The target is thioredoxin from Callosobruchus maculatus: MVTPVKGKEELESHLRSAGKKLVVVEFYASWCHTCQKMGQKFEEVKNEFPDVIFLKVDVDENVELSQEYEITNMPTYILFKRNEVVGSFTGNKVETLSKLITQKLLGQN

The starting binder is a 122-residue nanobody: QVQLQESGGGLVQAGGSLRLSCAASGNIGIIVLMGWYRQAPGKEREFVASISISGFTLYADSVKGRFTISRDNAKNTVYLQMNSLKPEDTAVYYCAVYLDYRSYSPGENNYWGQGTQVTVSS

Predicted starting complex, target first:
Amino acid sequence: MVTPVKGKEELESHLRSAGKKLVVVEFYASWCHTCQKMGQKFEEVKNEFPDVIFLKVDVDENVELSQEYEITNMPTYILFKRNEVVGSFTGNKVETLSKLITQKLLGQN
Amino acid sequence: QVQLQESGGGLVQAGGSLRLSCAASGNIGIIVLMGWYRQAPGKEREFVASISISGFTLYADSVKGRFTISRDNAKNTVYLQMNSLKPEDTAVYYCAVYLDYRSYSPGENNYWGQGTQVTVSS
Repeated sequence: MVTPVKGKEELESHLRSAGKKLVVVEFYASWCHTCQKMGQKFEEVKNEFPDVIFLKVDVDENVELSQEYEITNMPTYILFKRNEVVGSFTGNKVETLSKLITQKLLGQN
Repeated sequence: QVQLQESGGGLVQAGGSLRLSCAASGNIGIIVLMGWYRQAPGKEREFVASISISGFTLYADSVKGRFTISRDNAKNTVYLQMNSLKPEDTAVYYCAVYLDYRSYSPGENNYWGQGTQVTVSS
């Protein structure tokens, strides 16, 4: 199960404790139809990348976070490494998300 | 600490086939992902295919249906079967791996091979 995060402090705690692991954060809303479709697929992606930390943020419960990362469309996926944003993807194509994650794990040279 | 050796490249006519191999050696631990990238002259290196330890595969759209990636976990080796080759497949092909975070790897967890040349003539 992808871990829900509430609040900026909790997100930052996860990012600090991740070390060198990639962190993928899904920004979603419960009313978002595309987010509902992608939610099950995001859980499947989690299972294929056991070394990656997967989190989810409800934008209606986390207005400060959604503003900080300028979330304008959903779902949006932001990838972090060593507490820095290293990529992002907005959309409903799970294969594109998986390729982005793979590139951040394999192709960092 | 980790070395990757690609093999199997060469010159082939369009429509032909090649099989690339890449063996990992050294202080490896568990290899979570194995994959292939390629770089044509004057172009950026691009993703070709990857395979996870569970066997989950991903392919670039340009090679889907023509290339097949596989791995032998006992030999720490990844393969790329390339069929129906086209001149635009001409490139240096690089093997890449991503090791488990908990492996003894003090630096980065990803490693690259030296590359093997594939040339497809028309």

The site centers on target L105 and L106, two hydrophobic residues at the end of a helix. Around them lie the target's acidic E48, D51 and E95 and its basic K20, K81, R82 and K99. Numbering runs sequentially along each chain, without an antibody scheme.

All structures and binding effects here come from computation, not experiment. Each step modifies the parent, the best design so far, and is compared with it.

## Step 1

What do S52->K, F56->N and Y59->Q in CDR2 do alongside Y98->M in CDR3?

Prediction: The effect is strongly negative. In the parent, S52 hydrogen-bonds to target E48, F56 rests against it, the Y59 backbone binds target K99, and Y98 lies on target D51 and L105. The variant cannot be placed reliably, so no single loss can be blamed.

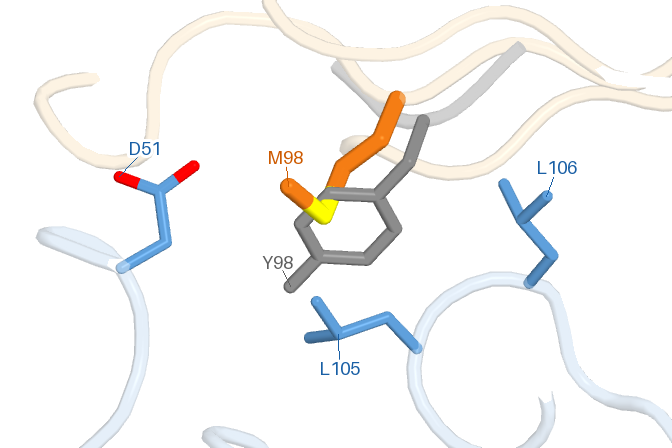
Y98->M beside target D51, L105 and L106, with the old side chain gray, the new one orange and target residues blue. Dashes in these pictures mark polar contacts in a single prediction; only those that persist from model to model count as bonds in the text.

## Step 2

How does L58->F in CDR2 fare with S105->R, G107->L and E108->I in CDR3?

Prediction: The set is expected to be very damaging, and no clear binding mode emerges. Isoleucine cannot keep the salt bridges from binder E108 to target K81 and R82, and the new arginine may repel target K20.

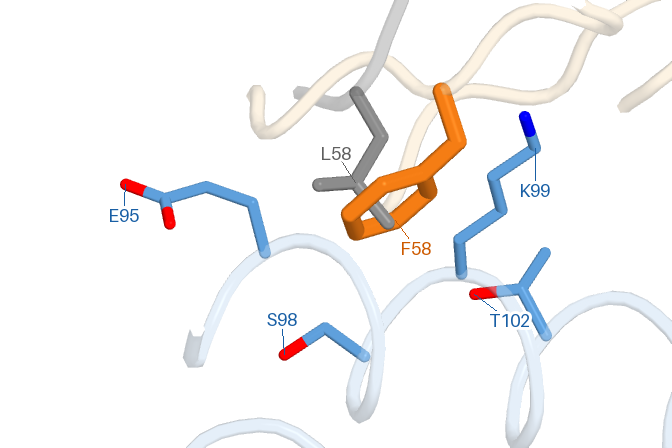
L58->F with target E95, S98, K99 and T102.

## Step 3

What follows from S52->T in CDR2 and N110->Y in CDR3?

Prediction: The pair is predicted to stabilize the complex, and both are carried forward. T52 keeps the hydrogen bond to target E48. Y110 trades a hydrogen bond to the backbone of target L106 for packing across target L106 and G107. Binder V32, F47 and A96 gain contacts, though L33 and W112 lose some. The ring's broad surface may be responsible, but neither replacement is tested alone.

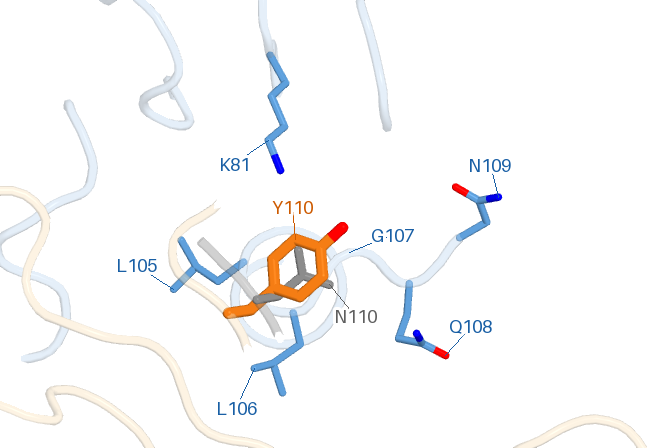
N110->Y with target K81, L105, L106 and G107.

## Step 4

Do D100->Y and Y104->D, both in CDR3, change anything?

Prediction: They are tolerated, with about the same computed outcome, and the parent stays. Y100 lies against target D51, removing a close pairing of negative charges, and binder Y98 gains a hydrogen bond there. Binder W112 loses its packing on target L106, perhaps offsetting this. Position 104 has no lasting contact either way.

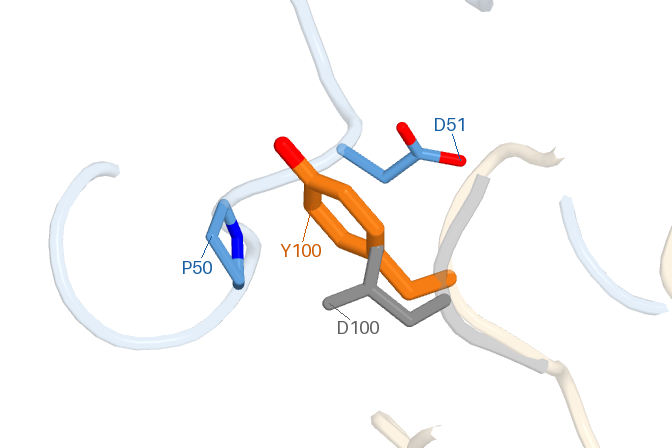
D100->Y with target P50 and D51.

## Step 5

What about T52->S, F56->E, L99->Y and D100->E?

Prediction: They greatly destabilize the modelled complex, leaving no dependable pose. Judging from the parent, E56 would face target E48 and E100 would keep an acid beside target D51, so repulsion is plausible.

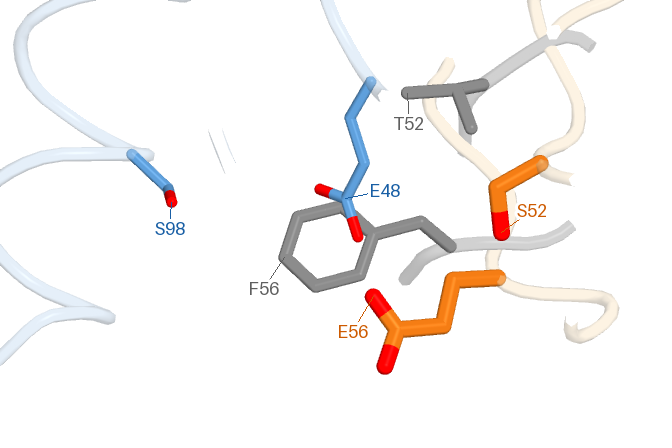
F56->E and T52->S with target E48 and S98.

## Step 6

How does CDR2 take S54->N and F56->L?

Prediction: The effect is roughly neutral, and neither is kept. N54 touches target E48 where serine makes a hydrogen bond. L56 covers that glutamate as phenylalanine does, suggesting that a ring is unnecessary here.

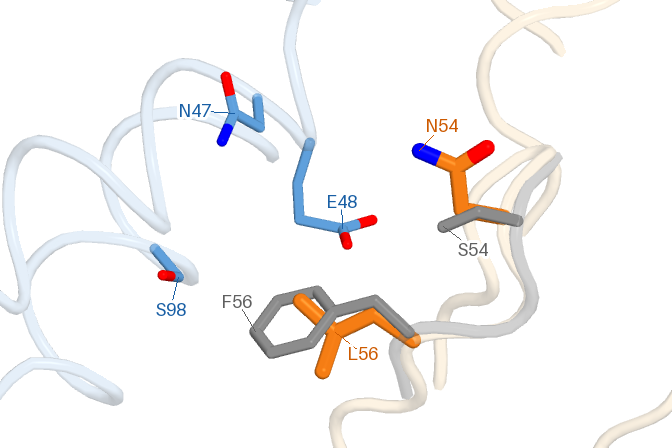
S54->N and F56->L with target N47, E48 and S98.

## Step 7

What happens with L33->K in CDR1 and Y98->L in CDR3?

Prediction: The pair is predicted to be severely damaging, with no reliable placement. Binder L33 sits against target T102 and L106, where lysine would probably bury a charge. Leucine at 98 also offers less surface to target D51 and L105.

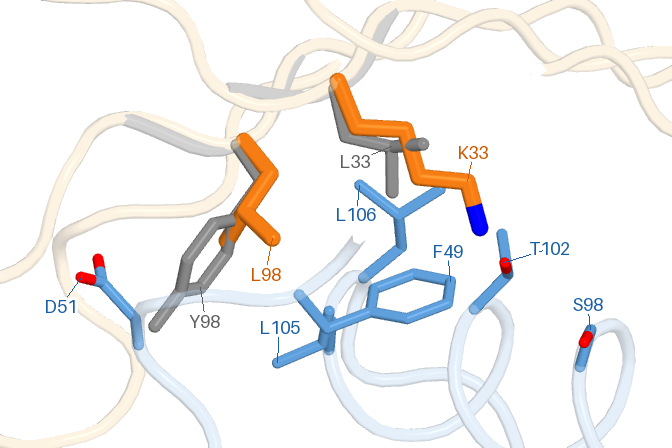
L33->K and Y98->L laid onto the parent's pose, near target D51, T102, L105 and L106.

## Step 8

Where do T52->K, L58->Y, D100->R and Y110->V lead?

Prediction: The effect is strongly negative, and the binding geometry is uncertain. Lysine lacks the hydroxyl that binds target E48, tyrosine may crowd target S98 and K99, and valine would cover less of target L106 and G107. Any of these could contribute.

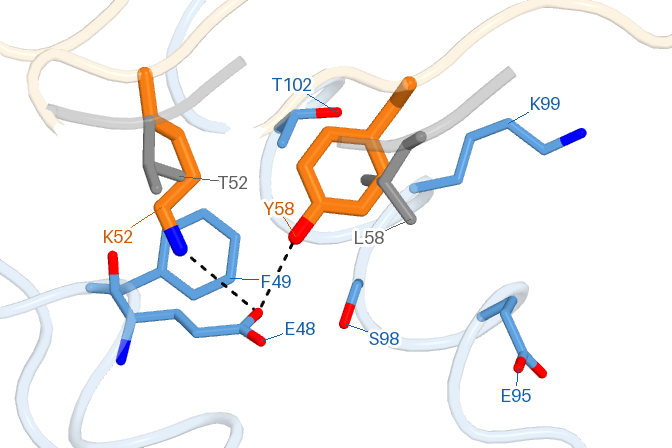
L58->Y and T52->K with target E48, F49, S98 and K99.

## Step 9

What is the effect of Y59->P, Y98->E, D100->G and Y110->N?

Prediction: They are expected to destabilize the complex greatly. P59 loses the backbone hydrogen bond to target K99. E98 keeps target L105 but leaves target D51, possibly through repulsion, and G100 only grazes that aspartate. N110 holds target L106 without target G107. The salt bridges to target E95 and R82 also disappear.

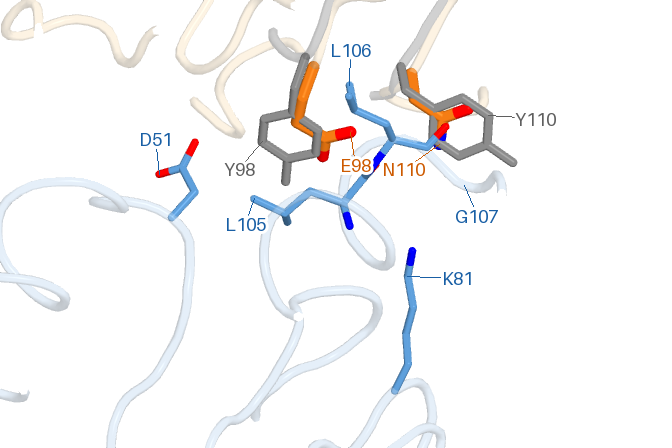
Y110->N and Y98->E with target D51, L105, L106 and G107.

## Step 10

How do L33->G and Y104->H compare with the parent?

Prediction: They are highly damaging in the model, which finds no convincing pose. Binder Y104 has no stable target contact, so the likelier cause is removing the leucine that meets target T102 and L106.

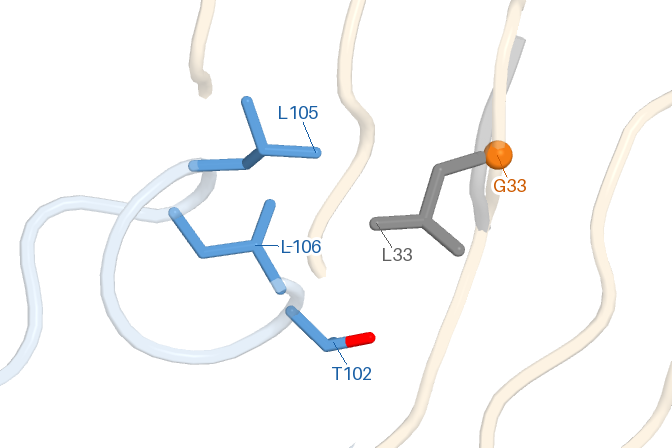
L33->G laid onto the parent's pose, near target T102, L105 and L106.

## Step 11

What do F56->I and Y110->K bring?

Prediction: The effect is strongly negative. I56 still meets target E48, while K110 touches target L106 and hydrogen-bonds to the backbone of target G107. However, binder F47 and A96 lose their packing, and binder E108 loses its salt bridge to target R82. These indirect losses may outweigh the new bond.

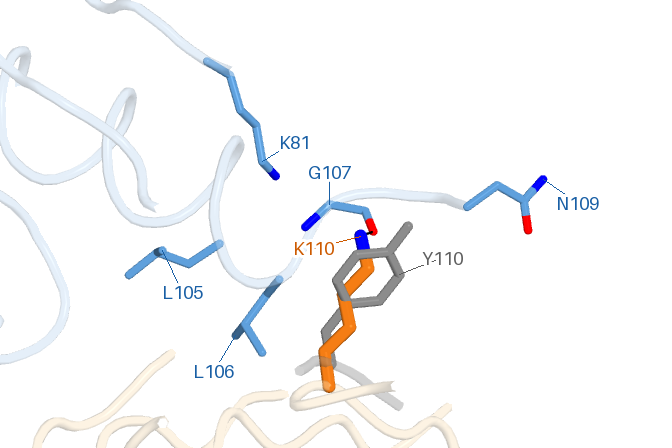
Y110->K with target K81, L106 and G107.

## Step 12

What if D100->Y is paired with Y110->T?

Prediction: This is expected to be damaging. Y100 again meets target D51, and T110 hydrogen-bonds to the backbone of target L105. Binder A96 loses target L106, and binder Y101 loses contact with target K21 and its backbone bond to target D51. Since step 4 tolerates D100->Y, suspicion falls on losing the ring at 110.

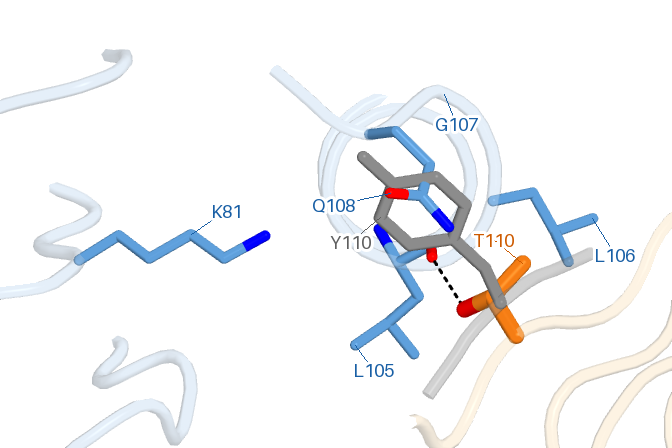
Y110->T with target L105, L106 and G107.

## Step 13

How does the design respond to L33->W and L99->R?

Prediction: The modelled complex is greatly destabilized, with no settled arrangement. Tryptophan may be too large for the space beside target T102 and L106. Binder L99 only brushes target D51, though arginine there could disturb CDR3.

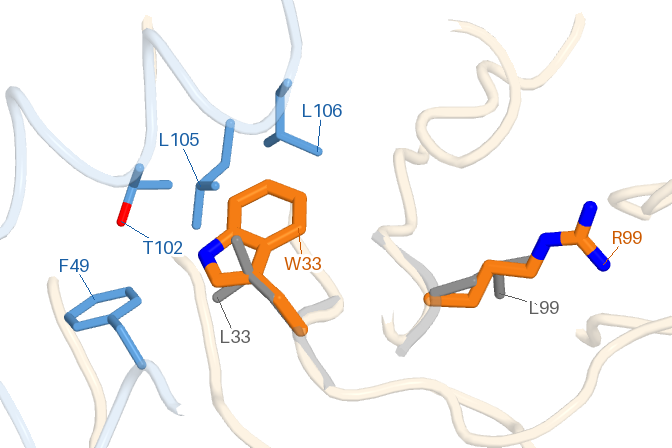
L33->W and L99->R laid onto the parent's pose, near target F49, T102, L105 and L106.

## Step 14

What comes of S54->L and Y104->F?

Prediction: The effect is negative. L54 cannot make serine's hydrogen bond to target E48 and scarcely reaches target N47. Binder T52 also loses its bond to that glutamate, and binder V32 leaves target P50. Position 104 still has no steady contact, so lost polarity at 54 seems the likelier cause.

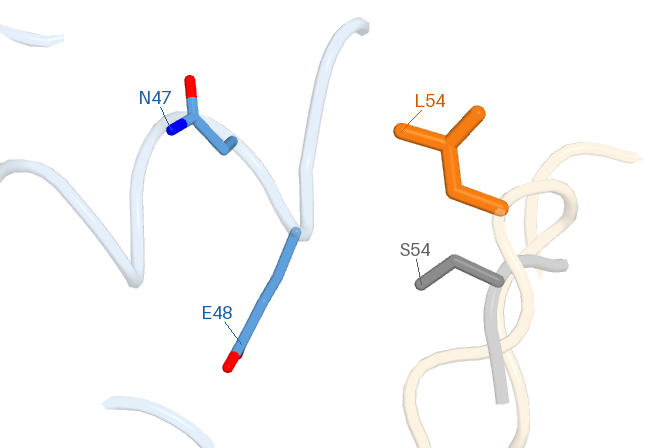
S54->L with target N47 and E48.

## Step 15

How does CDR3 take L99->V and D100->K?

Prediction: The pair is predicted to be advantageous, and both enter the parent. V99, like leucine, only grazes target D51. K100 packs against that aspartate and binder Y98 gains a hydrogen bond to it, although binder Y101 loses its contacts. Reversing the charge plausibly helps, but no salt bridge appears, and the valine may contribute too.

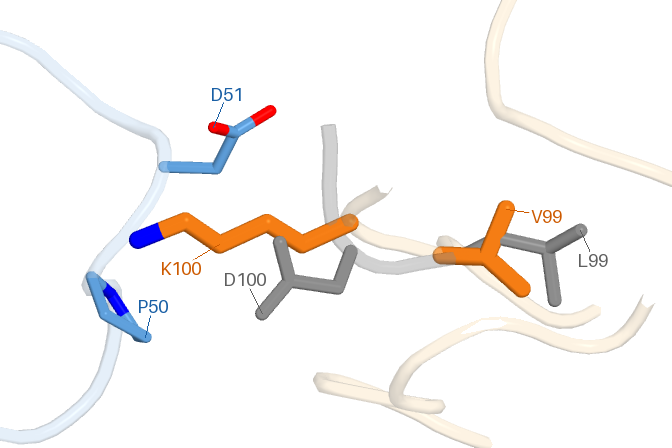
D100->K and L99->V with target P50 and D51.

## Step 16

What about P106->I with Y110->S in CDR3?

Prediction: The effect is strongly negative. Binder position 106 hardly reaches target K20 before or after. S110 keeps target L106 but not target G107, binder F47 leaves target K99, and binder E108 loses its salt bridges to target K81 and R82, suggesting a shifted loop.

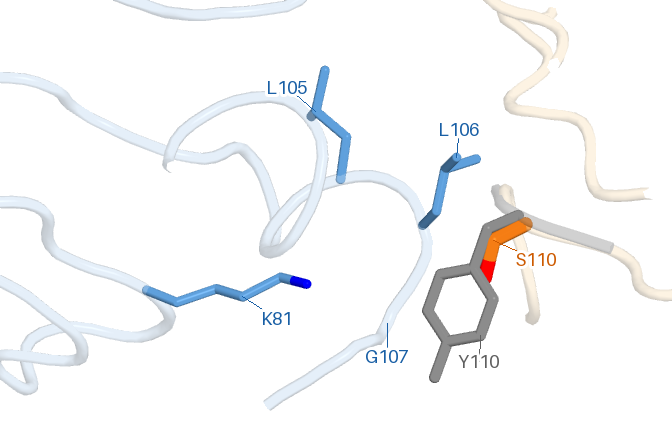
Y110->S with target K81, L105, L106 and G107.

## Step 17

And Y110->S with V32->M in CDR1?

Prediction: These are expected to destabilize the complex. M32 keeps the contact with target P50, and S110 hydrogen-bonds to the backbone of target L106, but binder Y37 and W112 lose target Q108. A hydrogen bond again seems a poor substitute for the ring.

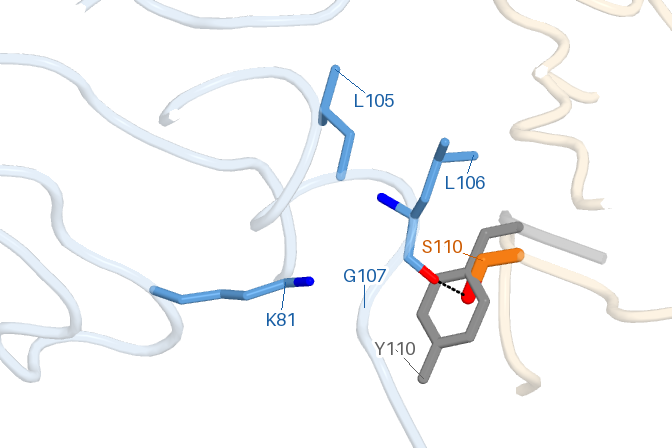
Y110->S beside target K81, L105, L106 and G107.

## Step 18

What results from L58->G, Y98->F, P106->V and Y110->K?

Prediction: The set is predicted to be very damaging, with no trustworthy pose. Glycine removes the side chain resting on target S98 and K99, phenylalanine lacks the hydroxyl for target D51, and the ring at 110 is gone. Their shares cannot be separated.

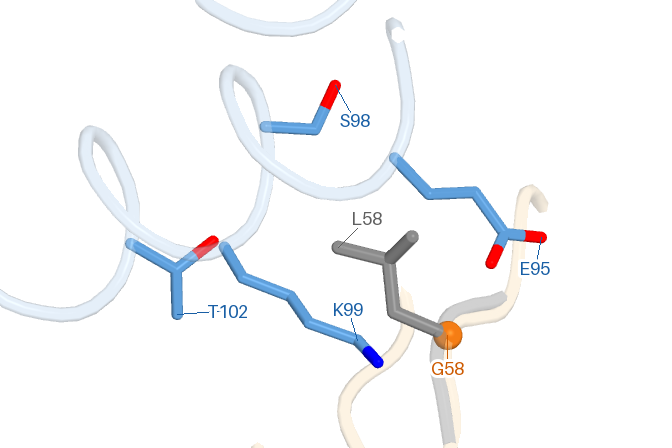
L58->G laid onto the parent's pose, near target E95, S98, K99 and T102.

## Step 19

How do V32->L, S54->N, F56->L and G107->S fare together?

Prediction: The effect is positive, and all four are kept. L32 reaches target D51 as well as P50. N54 hydrogen-bonds to the backbone of target N47 in place of E48, and L56 keeps target E48 but not S98. The backbone bond at binder 107 moves from target K20 to R82, while binder P106 takes over from S105 in making a backbone bond to target K20. The CDR2 pair is neutral in step 6, so the gain may come from L32, S107 or the combination.

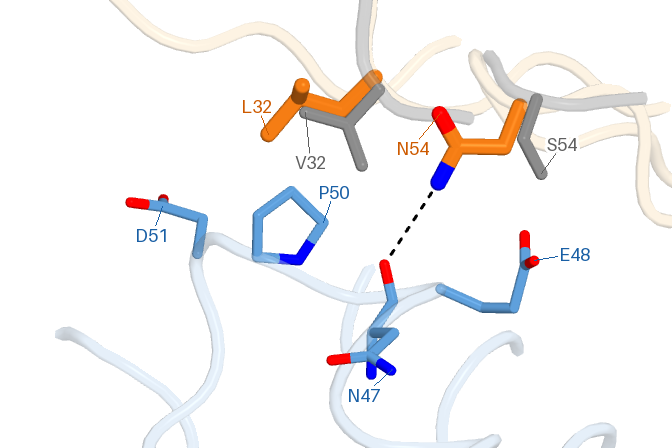
V32->L and S54->N with target N47, E48, P50 and D51.

## The resulting design

The best design combines steps 3, 15 and 19 and is predicted to be far better than the start: QVQLQESGGGLVQAGGSLRLSCAASGNIGIILLMGWYRQAPGKEREFVASITINGLTLYADSVKGRFTISRDNAKNTVYLQMNSLKPEDTAVYYCAVYVKYRSYSPSENYYWGQGTQVTVSS

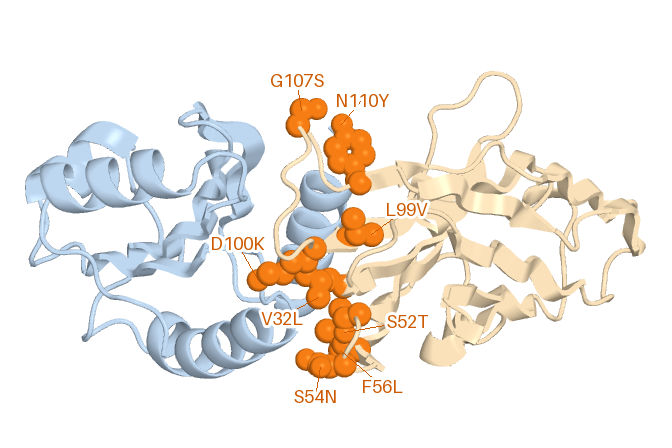
The whole complex, with the target pale blue, the binder pale orange and side chains that differ from the start as orange spheres.

## What does this target want from a binder?

The predictions favor a hydrophobic cover over target L105 and L106, made of a medium-sized leucine at binder 33 and tyrosines at 98 and 110, with binder L58 against target S98 and K99. Every variant that replaces one of these four fares worse, though always alongside other replacements.

Around this core, they favor complementary polar groups. Binder E108 pairs with target K81 and R82, binder D61 with target K99, and binder K64 with target E95. Near target N47 and E48, the preferred binder residues are a small hydroxyl side chain at 52, a hydrogen-bonding one at 54, and leucine or phenylalanine at 56. Near target P50 and D51, the best design offers leucine at 32 and lysine at 100.

The predictions argue against charge, extra bulk or glycine at binder 33, small or charged residues at 110, acids facing target E48 or D51, and changes that cost binder E108 its salt bridges.